Client: An exposed tryptophan sits just ahead of the active-site cysteines in my target, a fungal thioredoxin. I want to compare variants of a 67-residue minibinder against it.

Target sequence: MTVHEVKNLAEFRDTLEKNTVVLADFWAPWCGPCRFISPVVEKMSETTDSIHFIKVNVDEAEDVSQEYGIRAMPTFILFKDGDKADEVVGADPSKLEKLVNEYKS

Starting binder sequence: SPNFPNVREVRIEEDGRVWVAVRGEVTDDLIDRLEGLSEEELEELAEEAKRNAEDDPNGIPVYFRRR

Modelled complex:
């Protein structure tokens, strides 16, 4: 249910430590495309138990966005075992769905 | 004049943020080139993007550019 909000780098690193596969949605309130794809991400979180879904508001969590070099939004980064494994830049539901399907299970 | 055949839309917000819609992959090189454009060049790109978009609208990545 549940795309969990992460507010700073300490929480982000704790999340990666506790969860084998994490999908991070880097977004901002002023980003229309981010809001457009948000329902798609929410639905995926409800149907994909093997991936921990988080969202990071780049205006609030500047330390996280700087750590991962976020330059465009939305940006989705897939982490496996604490390491960046793949990413999707832009509001592309088909690419995001393919990425999620590749890493579930 | 900009050479961005894959750019489909450019929007410049009142607070200086700029976002673009790009067909295909959004790379750091593309972002670097876009960030190097002046306001006049961004306006020219916006017109070029309209011509590019006549054939094929695509996904919408967002660029962040602060004033």
């Amino acid at each position: 249910m549940t795309v969990h909000e992460v507010k700073n780098l300490a929480e982000f690193r704790d999340t990666l430590e506790k969860n084998t596969v994490v999908l991070a949605d880097f977004w901002a309130p002023w980003c229309g495309p981010c809001r457009f794809i948000s329902p798609v991400v929410e639905k995926m979180s409800e149907t994909t138990d093997s991936i921990h879904f988080i969202k990071v508001n780049v205006d609030e969590a500047e330390d996280v966005s700087q750590e991962y070099g976020i330059r465009a939004m939305p940006t989705f980064i897939l982490f496996k075992d604490g390491d960046k494994a793949d990413e999707v830049v832009g509001a592309d539901p088909s690419k995001l769905e393919k990425l999620v399907n590749e890493y579930k299970s | 004049s900009p050479n961005f055949p894959n750019v489909r839309e450019v929007r410049i917000e009142e607070d200086g943020r700029v976002w673009v819609a790009v067909r295909g992959e959004v790379t750091d090189d593309l972002i670097d080139r876009l960030e190097g454009l002046s306001e006049e060049e961004l306006e020219e790109l916006a017109e070029e993007a309209k011509r590019n978009a006549e054939d094929d609208p695509n996904g919408i990545p967002v660029y962040f550019r602060r004033r």

Consultant: Every structure and binding outcome here is computed, with no measurement behind it. Each trial is compared with the running best, initially your starting design, which has no reliable predicted position on the target.

Client: Then Val62, in the binder's third strand, has no contacts I can trust. Would the Val62Ala variant bind more weakly than the running best, or more strongly?

Consultant: Probably neither; the predictions are roughly equal. With the smaller side chain, the binder's placement remains uncertain.

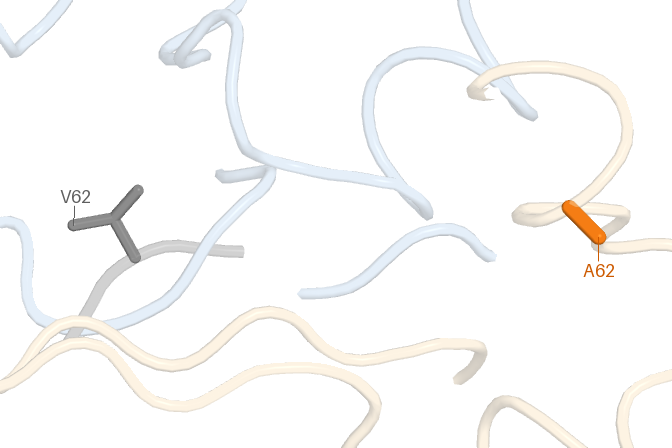
Val62Ala, with the old binder laid onto the new pose, the old side chain gray and the new orange; target residues, blue in close-ups, are too distant to appear here. Each close-up shows one of several predicted models, with close polar atoms joined by dashes; the discussion ignores those that don't recur across predictions.

Client: Would Pro61Tyr, next door and also without defined contacts, be a step backward for this binder?

Consultant: No, the prediction is more like standing still. Trading rigid proline for a large aromatic leaves the docking unresolved.

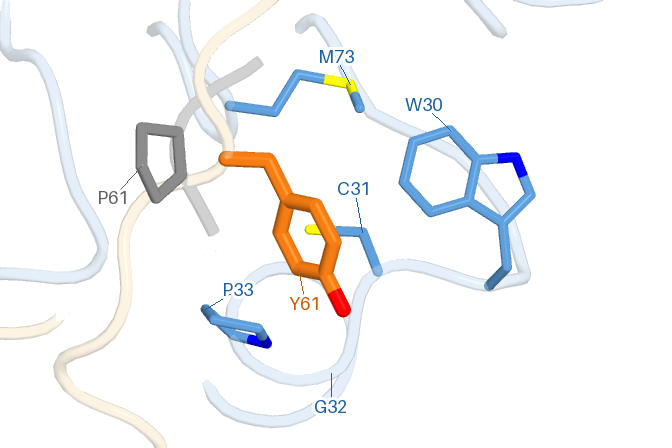
Pro61Tyr, with the old binder laid onto the new pose, beside target Trp30, Cys31, Gly32, Pro33 and Met73.

Client: Binder Arg17, in the second strand, has no dependable partner either. Does Arg17Ser weaken or strengthen binding?

Consultant: Neither; predicted binding is steady. Without a credible complex, that says little about what the position needs.

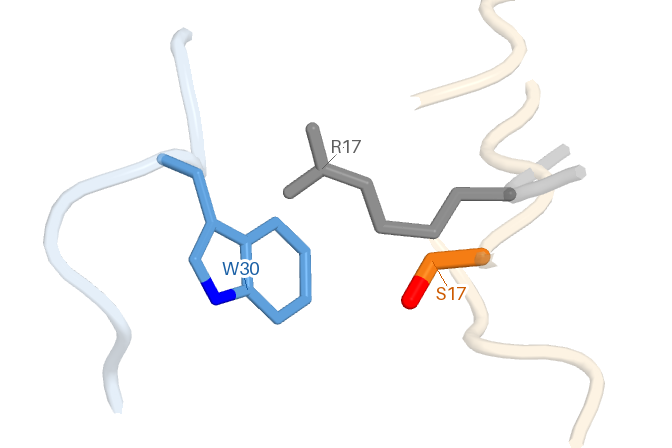
Arg17Ser, shown with target Trp30.

Client: Give me a call on Phe64Thr, at another third-strand position with unknown contacts: keep, cut, or indifferent?

Consultant: Indifferent; computed binding is flat. Threonine generally suits strands, but the binder still finds no clear seat.

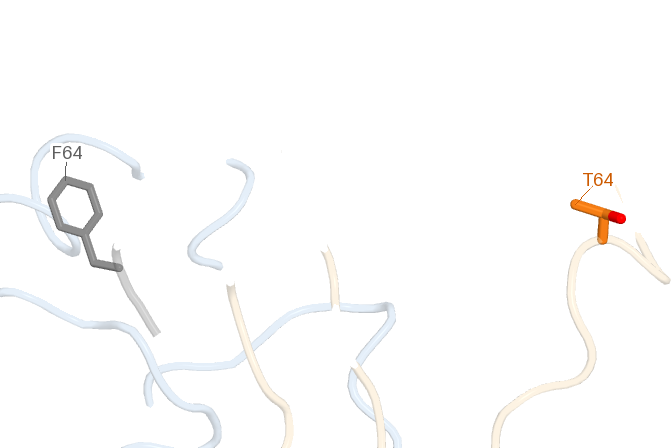
Phe64Thr, with the old binder laid onto the new pose and no target residue near enough to draw.

Client: Asp28 is in the binder's first helix, its partners equally uncertain. Would Asp28Leu bind more weakly or more strongly?

Consultant: About equally, by prediction. Replacing the charge with a hydrophobic side chain does not settle the placement.

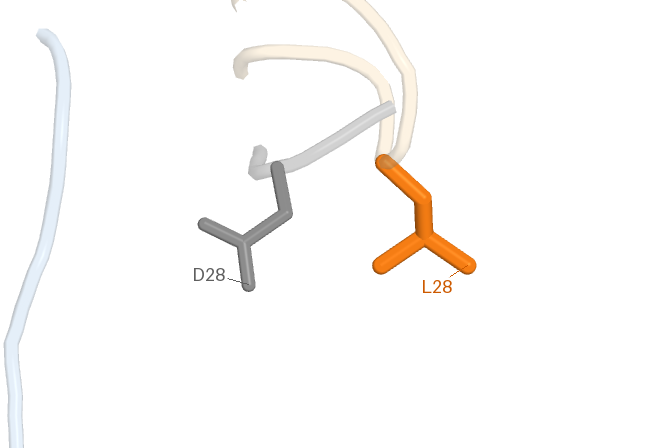
Asp28Leu, with the old binder overlaid on the new pose and no target residue in range.

Client: Back to the binder's Val62, still without assigned contacts. Would Val62Ile be a step backward?

Consultant: No, it is expected to change little. One extra carbon yields no convincing complex, and the start remains the running best.

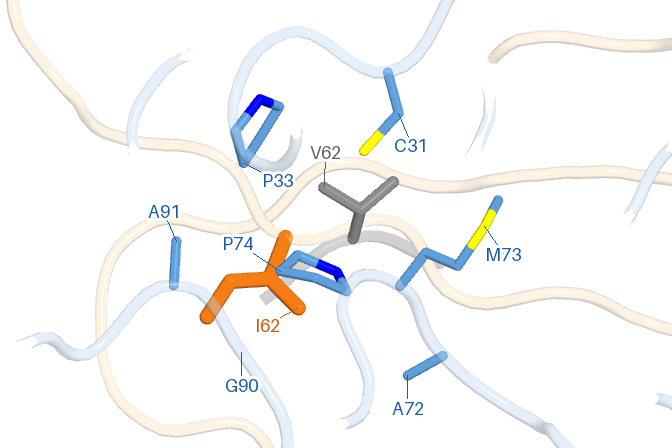
Val62Ile, with target residues including Pro33, Ala72, Met73 and Pro74.

Client: Does Val62Phe, replacing that same valine, weaken or strengthen binding?

Consultant: It strengthens predicted binding and becomes the running best. The binder now has a defined position, with Phe62 grazing target Pro33, Ala72, Met73 and Gly90. The ring may reach this largely nonpolar patch better than alanine, valine or isoleucine, though such light contact is only a partial explanation.

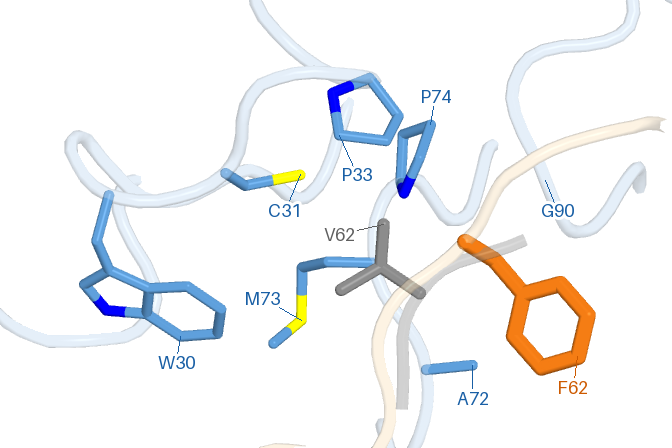
Val62Phe, with target residues including Pro33, Ala72, Met73 and Gly90.

Client: Binder Asp28 now forms a salt bridge with target Arg71, but lies near the target's like-charged Glu87. Your call on Asp28Glu: keep, cut, or indifferent?

Consultant: Indifferent; modelled binding is flat, so aspartate stays. The longer glutamate only brushes Arg71, suggesting that this particular bridge is dispensable.

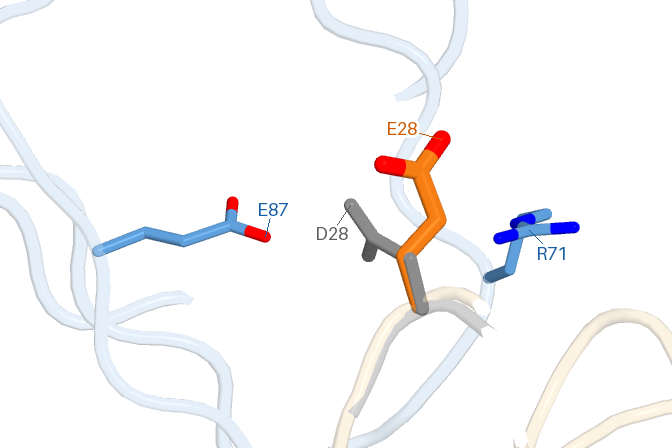
Asp28Glu, shown with target Arg71 and Glu87.

Client: With Phe62 in place, binder Arg17 rests against target Trp30. Would Arg17Ser now bind more weakly than the running best, or more strongly?

Consultant: More weakly, the prediction says. Serine makes no lasting target contact. Binder Arg65 picks up packing on Trp30 and a salt bridge with target Asp59, but that apparently cannot replace the long side chain lying against the ring in this design.

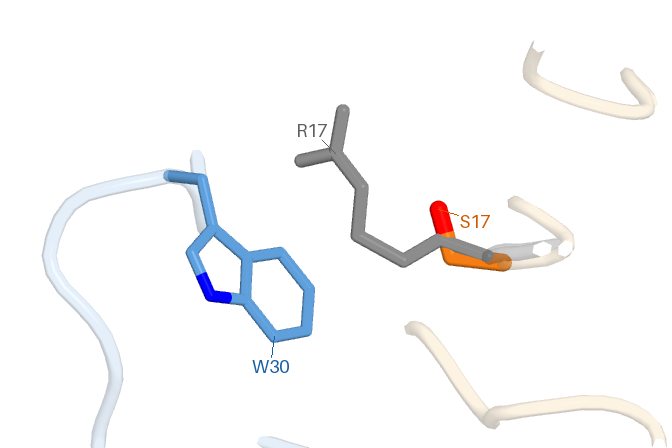
Arg17Ser, drawn beside target Trp30.

Client: Would Arg17Thr, replacing the same contact with target Trp30, be a step backward?

Consultant: Yes, predicted binding worsens. The binder's placement becomes uncertain again, so this version of the interface seems to lean on the arginine.

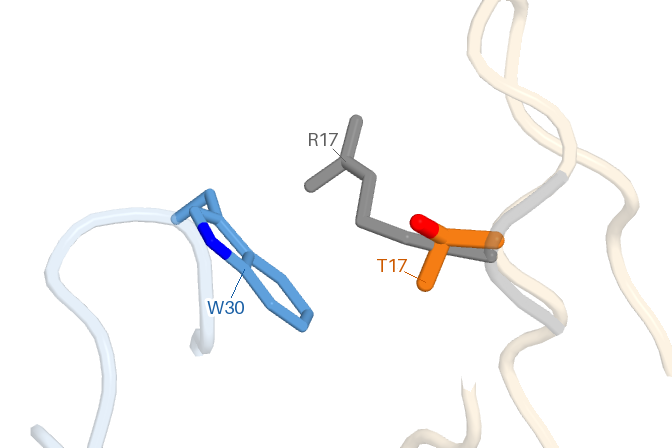
Arg17Thr, shown with target Trp30.

Client: Glu35, in the binder's first helix, forms a salt bridge with target Arg71. Does Glu35Tyr weaken or strengthen binding?

Consultant: Neither; it is computed to hold steady, and glutamate stays. Tyrosine lies against Arg71 and hydrogen-bonds to its backbone, while binder Arg65 gains contact with target Trp30 and a salt bridge to target Asp59. These may roughly offset the lost charge pair.

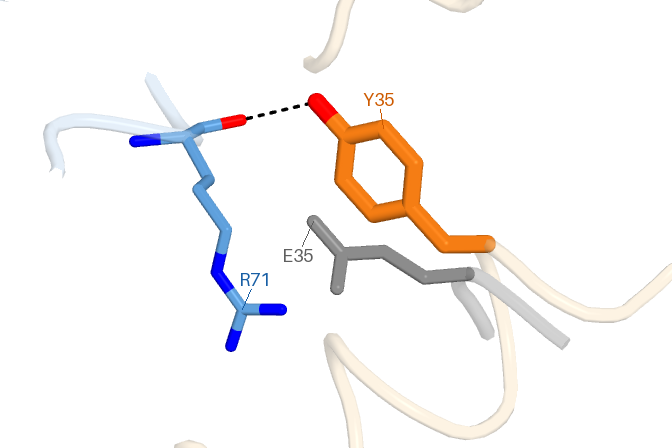
Glu35Tyr, shown with target Arg71.

Client: Gly36, in the same binder helix, has no consistent target contact. Is Gly36Ser a keep, a cut, or indifferent?

Consultant: Indifferent; expected binding is flat. Serine also makes no lasting contact, probably why the swap matters so little.

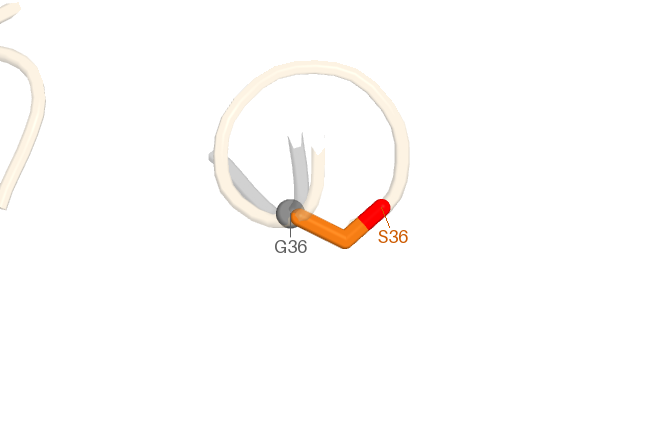
Gly36Ser, with no target residue close enough to draw.

Client: Binder Tyr63, in the third strand, sits against target Trp30, Cys31 and Pro33, and shares a backbone hydrogen bond with target Met73. Would Tyr63Phe bind more weakly or more strongly?

Consultant: Probably neither; they are predicted to be roughly equal. Phenylalanine keeps all those contacts, implying that the hydroxyl adds little. The running best is unchanged.

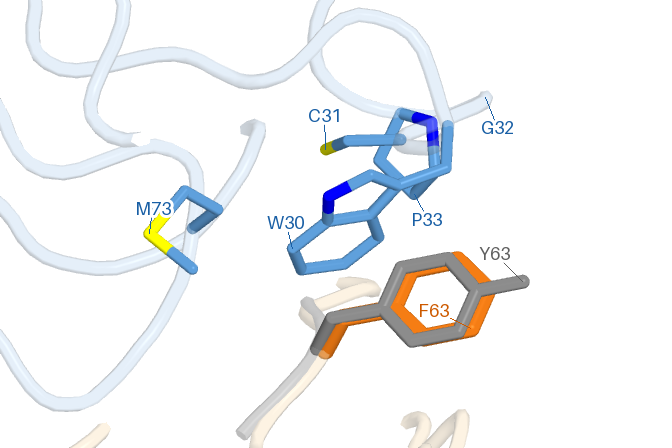
Tyr63Phe, with target Trp30, Cys31, Gly32, Pro33 and Met73.

Client: Would Arg17Ala, shortening the binder side chain that meets target Trp30, be a step backward?

Consultant: Yes, modelled binding worsens. Alanine scarcely reaches the ring. Like serine and threonine, it seems too short to stand in for arginine in this setting.

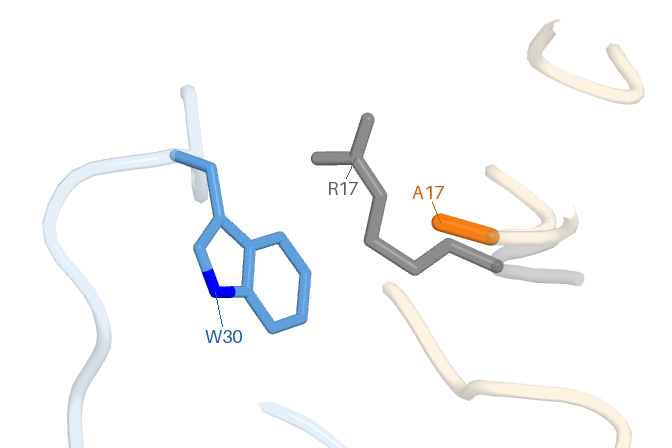
Arg17Ala, shown with target Trp30.

Client: Val26, in a binder loop, nestles against Val89 on a target strand. Does Val26Tyr weaken or strengthen binding?

Consultant: It weakens predicted binding, and no reliable arrangement remains. Tyrosine may be too bulky for a contact between two compact hydrophobic side chains.

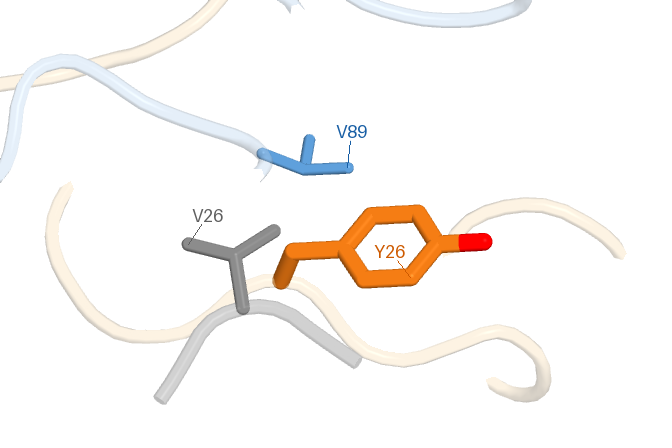
Val26Tyr, shown with target Val89.

Client: Binder Tyr63 still meets target Trp30, Cys31 and Pro33, plus the Met73 backbone. Give me a call on Tyr63Gln: keep, cut, or indifferent?

Consultant: Keep; predicted binding improves greatly, and Gln63 joins Phe62 in the running best. Glutamine gives up Cys31, retains the other contacts and adds a hydrogen bond to the backbone of target Gly32. Binder Arg17 gains a hydrogen bond to the target's Trp30 backbone, while binder Trp19 and Phe62 settle against target Gly32 and Ala72, respectively. A slimmer, flexible amide probably satisfies this backbone as neither aromatic ring can, letting its neighbours sit closer.

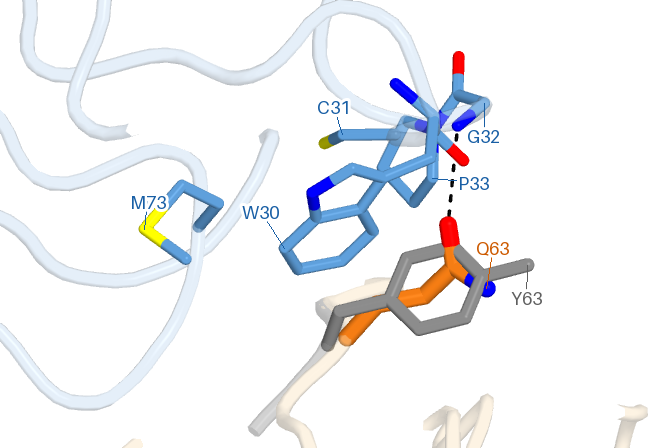
Tyr63Gln, with target Trp30, Cys31, Gly32, Pro33 and Met73.

Client: So binder Arg17 now both lies on target Trp30 and bonds to its backbone. Would Arg17Thr bind more weakly than this running best, or more strongly?

Consultant: More strongly, by prediction, so it is carried forward. Threonine packs against Trp30, binder Gln63 takes up a hydrogen bond to that residue's backbone, and binder Arg65 forms a salt bridge with target Asp59. The same swap is unfavorable alongside Tyr63, so Gln63 probably seats the binder in a way that lets a short side chain suffice.

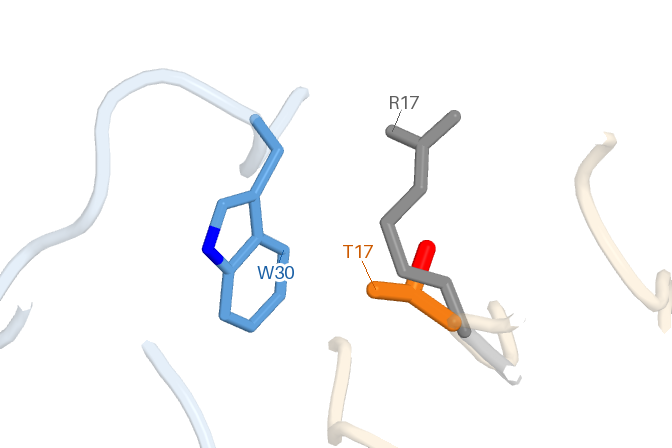
Arg17Thr, drawn beside target Trp30.

Client: Phe64, in the binder's third strand, only skims target Trp30, Arg71 and Ala72. Would Phe64Arg be a step backward?

Consultant: Yes, a large one in computed binding. The complex is no longer well defined. Those faint contacts hardly explain it; the ring may support the binder's own fold, or the new positive charge may repel Arg71.

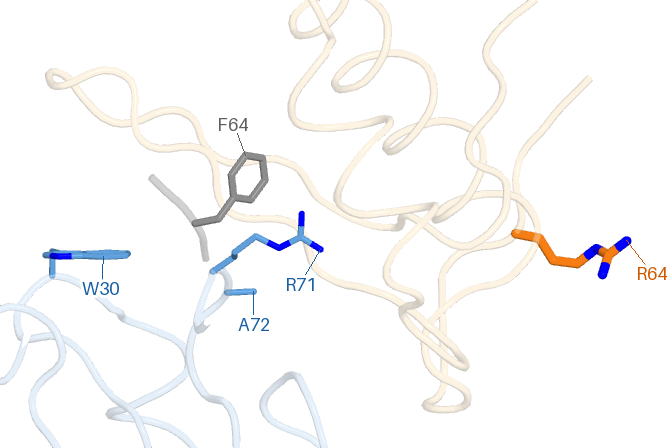
Phe64Arg, with the variant laid onto the earlier design's pose, beside target Trp30, Arg71 and Ala72.

Client: Binder Thr17 rests on target Trp30. Does Thr17Trp weaken or strengthen binding?

Consultant: It sharply weakens predicted binding. The new ring touches target Trp30 and Met73, but binder Phe62 loses its packing on target Ala72, binder Gln63 its hydrogen bond to Trp30, and binder Arg65 its packing on Trp30. The bulk likely dislodges its neighbours.

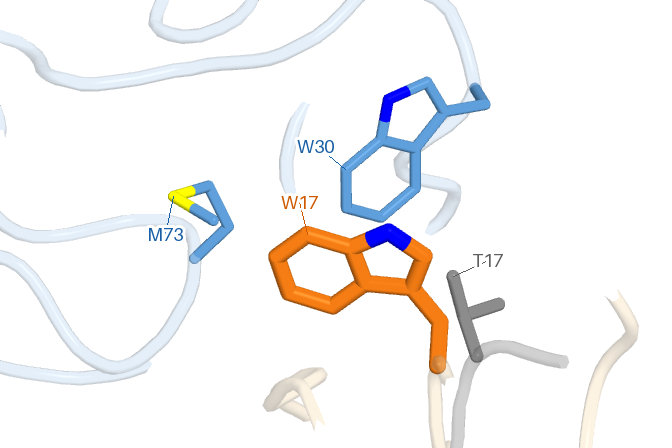
Thr17Trp, shown with target Trp30 and Met73.

Client: Which design ranks highest overall?

Consultant: Val62Phe/Tyr63Gln/Arg17Thr, which is predicted to bind far better than the start and has a confidently modelled interface.

Its sequence: SPNFPNVREVRIEEDGTVWVAVRGEVTDDLIDRLEGLSEEELEELAEEAKRNAEDDPNGIPFQFRRR

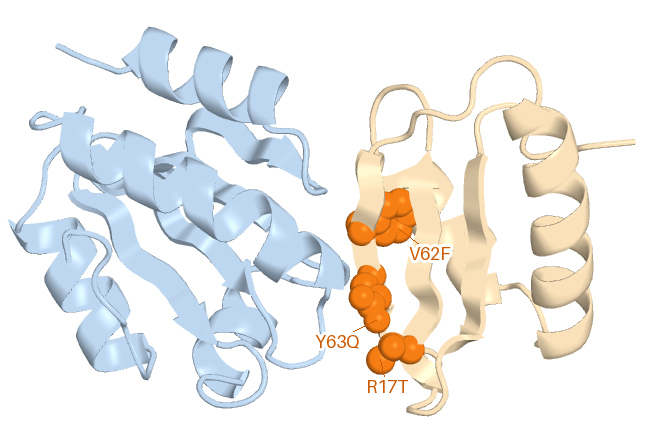
The whole final complex, with the target pale blue, the binder pale orange and the Val62Phe/Tyr63Gln/Arg17Thr side chains as orange spheres.

Client: What does this target want from a binder?

Consultant: The predictions favor a strand laid along the target's loops, with backbone hydrogen bonds from binder Pro61 to target Ala91 and from binder Gln63 to target Met73. On that strand, they prefer phenylalanine at 62, against target Ala72, over smaller aliphatic residues. At 63 they prefer glutamine to an aromatic, its amide bonding to the backbone of target Trp30 and Gly32. Binder position 17 should cover Trp30 with a side chain suited to its neighbours: arginine alongside Tyr63, compact threonine alongside Gln63.

Around that core, binder Trp19 covers target Gly32 and Pro33, binder Ile60 lies along target Gly90 to Asp92, and binder Val26 meets target Val89. Salt bridges link binder Asp28, Asp32 and Glu35 to target Arg71, binder Glu25 to target Lys95, and binder Arg65 to target Asp59. Most of these positions are untested, and the bridges at 28 and 35 each appear replaceable.

The predictions argue against bulky rings in place of binder Thr17 or Val26, and against arginine in place of Phe64, however lightly that ring touches the target.